# A minibinder on the strand edge of a leucine-rich repeat domain

The surface this binder covered combined the exposed edge of a β-sheet, the aromatic side chains on that sheet's face, and a nearby stretch rich in leucine and phenylalanine. It belonged to a disease resistance R13L4/SHOC-2-like LRR domain-containing protein from Euphorbiaceae.

Target sequence: MGLPVSLFPDEFARFSPPSLLQQLYLHGGLVETPRWLTSMSNLTRLSLSFSNLTESPTLVLQFLPKLKYLVLWQTYKATYIGKEFCQAGGFPELETLTIDSNFLVDWSEIVNGAFPRLRSLNIRCFSLRFLPEGLQNIATLEELSLHSMDGDLARRLKSEENYKLKHISKLSASYIRQGIPSCSYVGSPQSVLECI

Starting binder, 86 residues: QYYRVIIFIDDEGNVLIAATYPDDDDDDDDDEEFIVVVPRKYRDEFIRVFESFPEFRDFRLSAEEYDPDDDTFILYFRRRDDDDDR

Folding the sequences together gives this model.
Amino acid sequence: MGLPVSLFPDEFARFSPPSLLQQLYLHGGLVETPRWLTSMSNLTRLSLSFSNLTESPTLVLQFLPKLKYLVLWQTYKATYIGKEFCQAGGFPELETLTIDSNFLVDWSEIVNGAFPRLRSLNIRCFSLRFLPEGLQNIATLEELSLHSMDGDLARRLKSEENYKLKHISKLSASYIRQGIPSCSYVGSPQSVLECI
Amino acid sequence: QYYRVIIFIDDEGNVLIAATYPDDDDDDDDDEEFIVVVPRKYRDEFIRVFESFPEFRDFRLSAEEYDPDDDTFILYFRRRDDDDDR
Repeated sequence: MGLPVSLFPDEFARFSPPSLLQQLYLHGGLVETPRWLTSMSNLTRLSLSFSNLTESPTLVLQFLPKLKYLVLWQTYKATYIGKEFCQAGGFPELETLTIDSNFLVDWSEIVNGAFPRLRSLNIRCFSLRFLPEGLQNIATLEELSLHSMDGDLARRLKSEENYKLKHISKLSASYIRQGIPSCSYVGSPQSVLECI
Repeated sequence: QYYRVIIFIDDEGNVLIAATYPDDDDDDDDDEEFIVVVPRKYRDEFIRVFESFPEFRDFRLSAEEYDPDDDTFILYFRRRDDDDDR
């Protein structure tokens, strides 16, 4: 209604978007996850990019009742993600999650009952050493994309991490080994793993 | 009546809030064009930022119009893989 609009930082701190909004794309540095996000009950798509947050935005975001697509693109600098990322029943309608991070090393666990409708998980985290424990229990998960993954993780997917891929019908993968990126491989997990 | 809002925060913390309205012709889920109105001073930076979103990486600025009354640009972003008629 009064858009476009330009705001100084203190004005943005008091800003609240229309409650009927369905799609929000937010680029740039944030002091914290905006509290008004808790009121966005019609939001179906959210993208947070280059947000420079110090705490996980999912503490708030996982309760959004209609959110189906979430992109976290260079959103926060955590090296570790644990159970706080999504509690049981969290992200109740989420179908697609995309995470891009230069910092994430360890996503230890996905609790049972988290992401009850997740179908597609896309990860571009070249420092990630392990896929989260419990990924194999997300029965709805059909597609997994692991772009620019660490070469050691790529090797682990053939062995001790393989059981985490049991529900995946489509794997898309690329890796970086000694600074050299691979081509992208797409197909069944068995076929892709033979190439990486 | 769906809205799409884009919030752009610059390096100094100044904020541009713009809305886009998808083309709702006959293609319900296929957005062929995004129309965004931005103040003139944000035109260049907004274009770079818009194309950096993973959701919009297949789109490019195809046309623009300047509105001198509001000192704004109307930016038209179209999907790259569209059969170009040029």

All structures here were computed, and each effect on binding was judged from a modelled interface rather than measured. Every candidate was made from, and compared with, the best design so far, called the template.

## Candidate 1: Val15Gln

Val15, in the binder's second strand, lay against target Phe12 and formed a backbone hydrogen bond with target Leu7. With glutamine there, predicted affinity decreased sharply, and the template stayed. The model could not place the binder confidently. A polar amide was probably a poor partner for the phenylalanine ring.

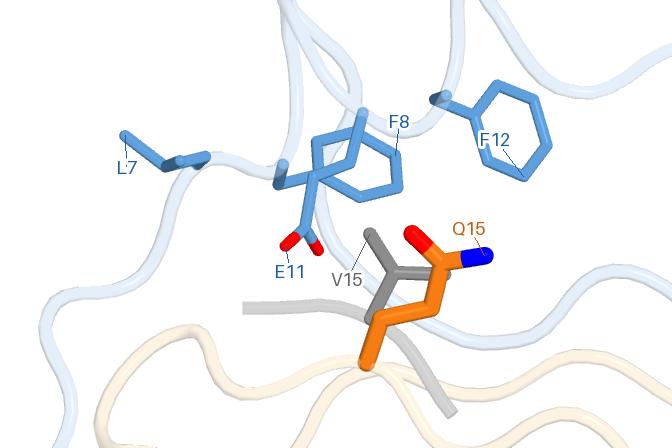
Val15Gln near target Leu7, Phe8, Glu11 and Phe12, with the old side chain gray, the new one orange and target residues blue. In every panel, a dashed line is a polar contact in that particular model; some don't hold up in repeat predictions, and the text doesn't count them.

## Candidate 2: Ile9Pro

Ile9, in the first strand, touched target Phe12, Gly28 and Leu30 and made a backbone hydrogen bond with His27. Proline was predicted to boost binding, and this candidate became the template.

The binder shifted, setting Pro9 against target Ser6, Leu7, Phe8 and Gly28. Binder Ile7 gained target Phe8 and Phe15, and binder Val15 also reached Phe8. The backbone bonds from binder positions 9, 15 and 17 disappeared, but closer hydrophobic packing may have outweighed them.

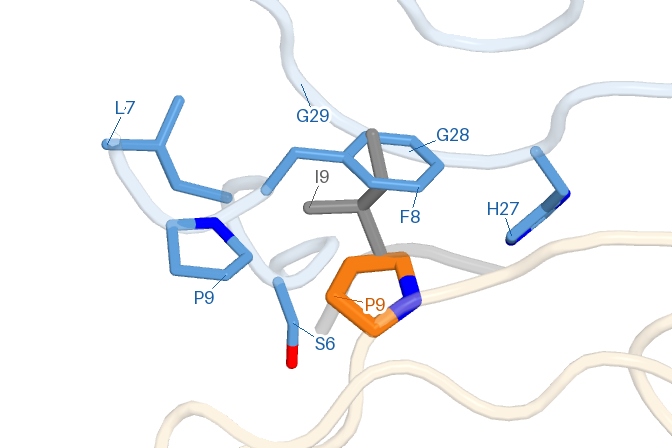
Ile9Pro with target Ser6 to Pro9 and His27 to Gly29.

## Candidate 3: Ile6Phe

The binder's Ile6, also in the first strand, rested on target Tyr25. Replacing it with phenylalanine was predicted to diminish binding greatly, so the template was kept. The new ring still met Tyr25, leaving no obvious cause, though isoleucine's compact, strand-favoring shape may have fitted better.

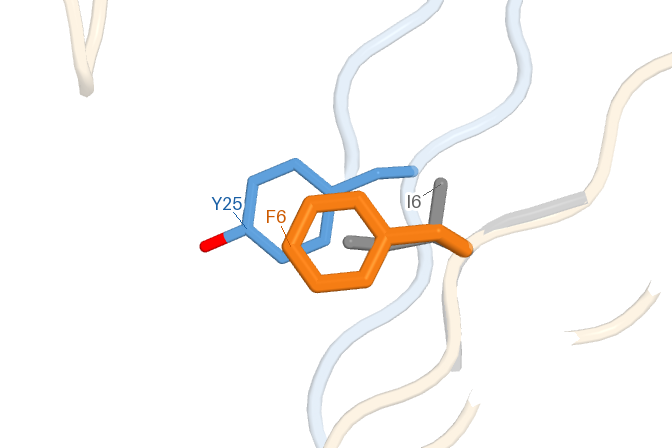
Ile6Phe beside target Tyr25.

## Candidate 4: Tyr3Arg

Just before the first strand, binder Tyr3 made backbone hydrogen bonds with target Gln22 and Gln23. Predicted affinity increased with arginine, which was carried forward. Those bonds remained, while binder Arg4 lost its hydrogen bond to target Gln23 and binder Val5 lost touch with Leu24. The contacts did not explain the gain.

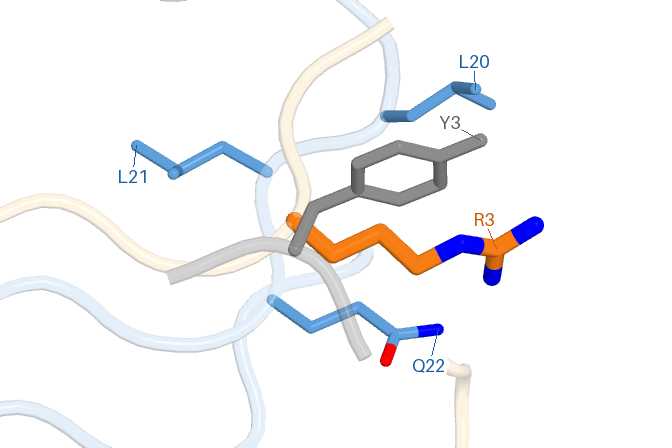
Tyr3Arg with target Leu20, Leu21 and Gln22.

## Candidate 5: Val15Gln

In this template, binder Val15 nestled against target Phe8, Pro9 and Phe12. Glutamine brought a steep decrease in predicted affinity and was dropped. No reliable binding arrangement emerged, suggesting that the site called for a nonpolar side chain even after the shift.

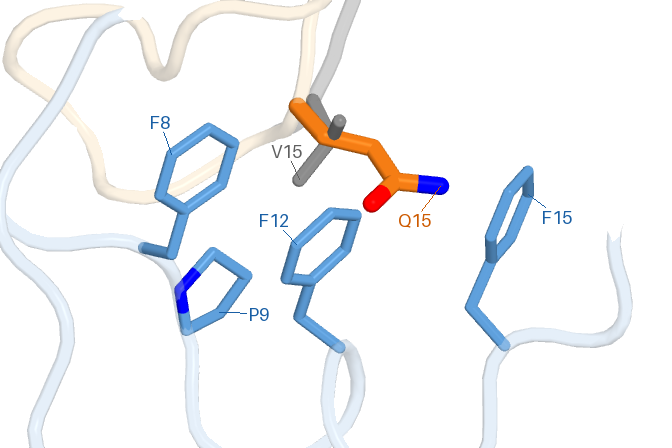
Val15Gln among target Phe8, Pro9, Phe12 and Phe15.

## Candidate 6: Phe8Tyr

The binder's own Phe8, in the first strand, lay on target His27. Tyrosine was predicted to diminish binding substantially and was not kept. It still touched His27, but binder Arg4 came away from target Tyr25. The added hydroxyl may have been awkward to accommodate.

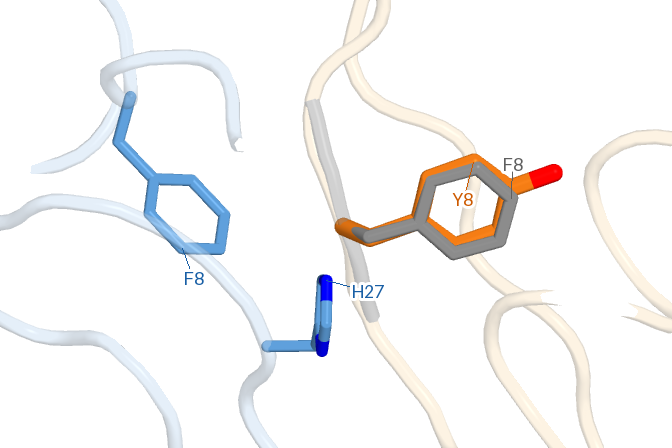
Binder Phe8Tyr near target Phe8 and His27.

## Candidate 7: Gln1Gly and Asp26Glu

Binder Gln1 only grazed target Leu20, and Asp26, in a loop, had no lasting contact. Together the replacements left predicted affinity about level, and the template stood. Gly1 still brushed Leu20, Glu26 brushed Gln23, and binder Tyr2 gained target Pro18. Such peripheral contacts probably mattered little.

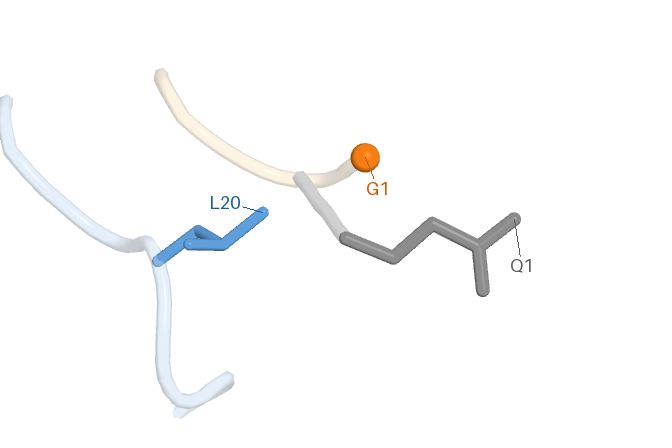
Gln1Gly beside target Leu20.

## Candidate 8: Val15Gln and Pro54Ile

Binder Val15 touched target Phe8, Pro9 and Phe12, while Pro54, in the loop after the helix, sat on target Val71 and Trp73. The pair was predicted to diminish binding severely, and neither was retained.

Gln15 kept Phe8 and Phe12 but lost Pro9, Ile54 kept proline's partners, and binder Val5 regained Leu24. Glutamine's earlier results made it the likelier cause, although the isoleucine's own effect remained unknown.

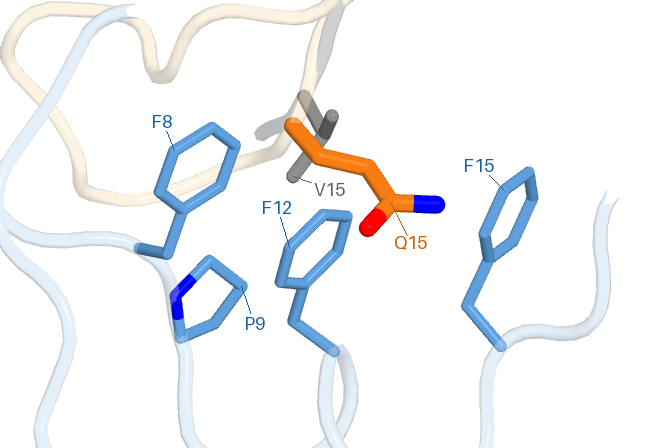
Val15Gln facing target Phe8, Pro9, Phe12 and Phe15.

## Candidate 9: Asp30Asn

Asp30 sat in an acidic binder loop with no consistent hold on the target. Asparagine made little difference to predicted affinity, so the template remained. Asn30 was equally detached, which probably explained the indifference. A new salt bridge between binder Asp27 and target Arg45 brought no evident benefit.

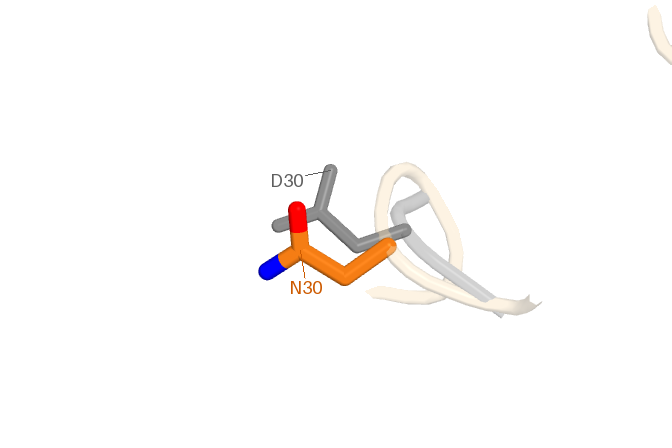
Asp30Asn, with no target residue near enough to draw.

## Candidate 10: Phe8Trp

Here binder Phe8, the partner of target His27, became tryptophan. Predicted affinity held roughly steady, and phenylalanine stayed. Trp8 also lay on His27, while binder Ser52 gained a hydrogen bond to target Ser49 and contact with Phe50. Since this larger ring was tolerated, tyrosine's problem was probably its hydroxyl rather than its bulk.

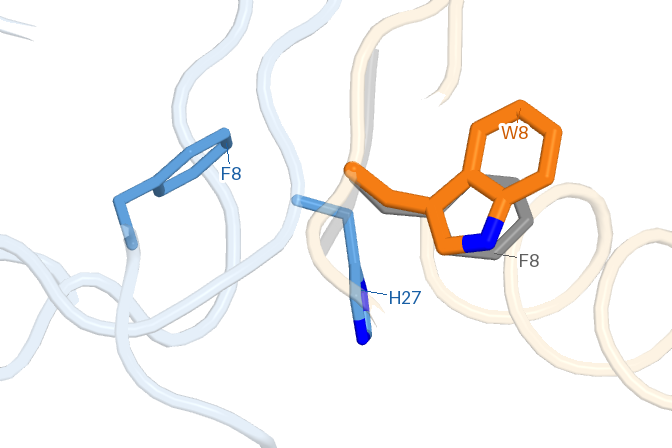
Binder Phe8Trp near target Phe8 and His27.

## Candidate 11: Gln1Gly and Val15Gln

These replacements altered binder Gln1, at the fringe of target Leu20, and Val15, against target Phe8, Pro9 and Phe12. Predicted affinity decreased markedly, leaving the template in place.

Gly1 made no stable contact and Gln15 lost Phe8. Binder Val5 regained Leu24, but Arg4 left Tyr25. Glycine had appeared in a neutral pair before, so glutamine was again the main suspect.

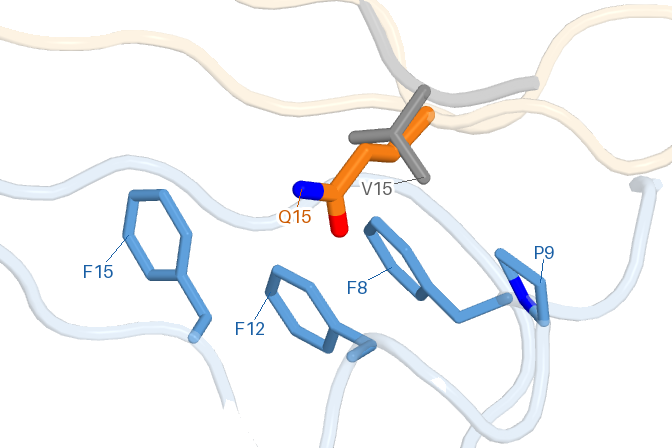
Val15Gln alongside target Phe8, Pro9, Phe12 and Phe15.

## Candidate 12: Ile7Thr

Binder Ile7 reached from the first strand into a cluster of target Phe8, Phe12, Phe15, Leu24 and Leu26, while its backbone bonded to Tyr25 and His27. Threonine was predicted to diminish binding drastically and was discarded. The binder's placement became uncertain. Threonine is branched like isoleucine, but being smaller and polar, it likely filled this oily pocket poorly.

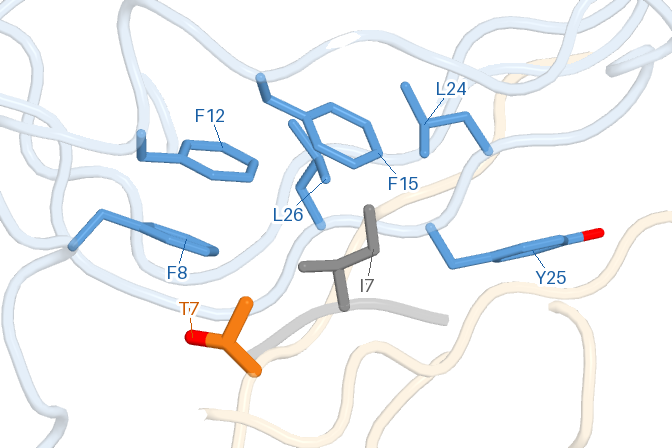
Ile7Thr, overlaid on the template's pose, with target Phe8, Phe12, Phe15, Leu24, Tyr25 and Leu26.

## Candidate 13: Arg4Gln

At the start of the first strand, binder Arg4 lay along target Gln23 and Tyr25. Predicted affinity decreased with glutamine, so arginine stayed. Both contacts survived and gave no clear explanation, though arginine's longer, charged side chain may have suited the tyrosine ring better.

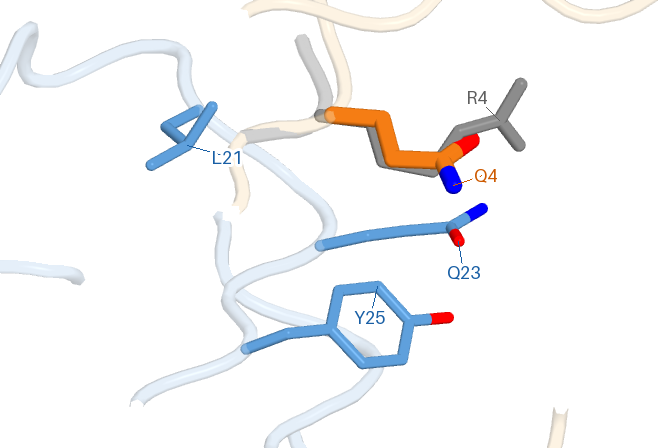
Arg4Gln with target Leu21, Gln23 and Tyr25.

## Candidate 14: Ile17Lys and Phe56Leu

Binder Ile17, in the second strand, touched target Phe15, and Phe56, in the loop after the helix, touched Tyr25. The combination was predicted to boost binding and became the template.

Lys17 and Leu56 kept those partners, lysine perhaps through its hydrocarbon stem. Binder Gln1 and Tyr2 settled onto target Pro18, and Tyr2 onto Leu21 as well. That extra packing may have helped, but neither replacement was tested alone.

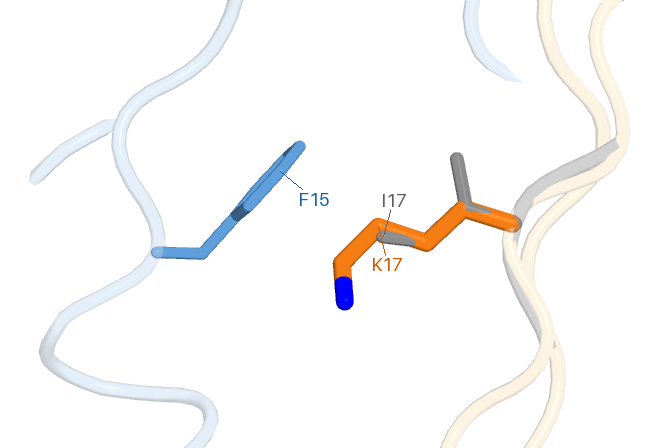
Ile17Lys beside target Phe15.

## Candidate 15: Val15Gln and Asp30Asn

This pair changed binder Val15, still against target Phe8, Pro9 and Phe12, and the unengaged Asp30. A large decrease in predicted affinity followed, and the template was retained.

Gln15 merely skimmed Pro9, Phe12 and Phe15, and Asn30 stayed clear. Binder Gln1 lost target Pro18, and Ser52 lost Ser49 and Phe50. As Asp30Asn alone had been neutral, glutamine was probably responsible.

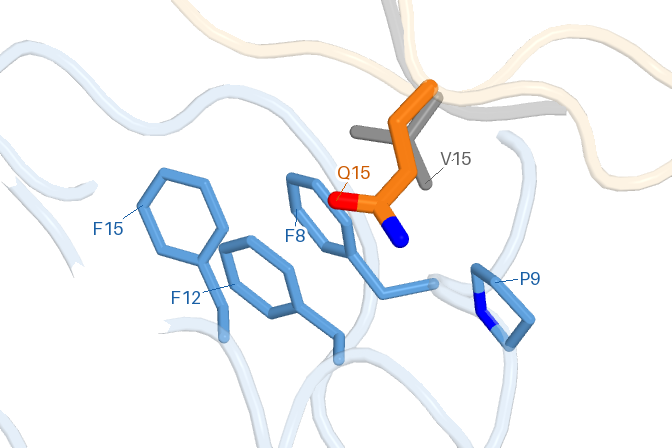
Val15Gln next to target Phe8, Pro9, Phe12 and Phe15.

## The final design

Candidate 14 was the best overall, carrying Tyr3Arg, Ile9Pro, Ile17Lys and Phe56Leu. Its interface was modelled with confidence, and its predicted affinity had increased greatly over the start.

Final sequence: QYRRVIIFPDDEGNVLKAATYPDDDDDDDDDEEFIVVVPRKYRDEFIRVFESFPELRDFRLSAEEYDPDDDTFILYFRRRDDDDDR

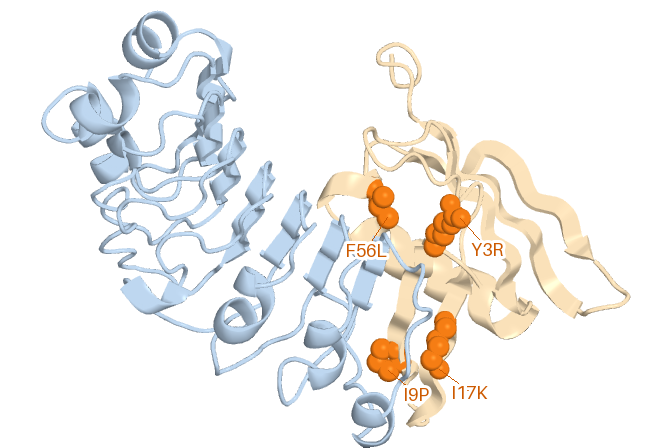
The final complex, with the target pale blue, the binder pale orange and the replaced side chains as orange spheres.

## What this target wants

The predictions favored a binder strand paired with target Gln23, Tyr25 and His27 through the backbones of binder Val5 and Ile7. Branched, nonpolar Ile7 and Val15 covered the hydrophobic patch around target Phe8 and Phe12, and proline beat isoleucine at binder position 9.

On the sheet's face, they favored binder Arg4 and Ile6 against target Tyr25, and phenylalanine or tryptophan at position 8 against His27. Binder residues 53 to 56 extended the interface from Tyr25 toward Val71 and Trp73. Arginine was preferred at position 3, and Lys17 with Leu56 helped as a pair.

The replacements to avoid, by these predictions, were polar ones at binder positions 7 and 15, phenylalanine at 6, tyrosine at 8 and glutamine at 4. Conservative changes in the acidic loop offered little.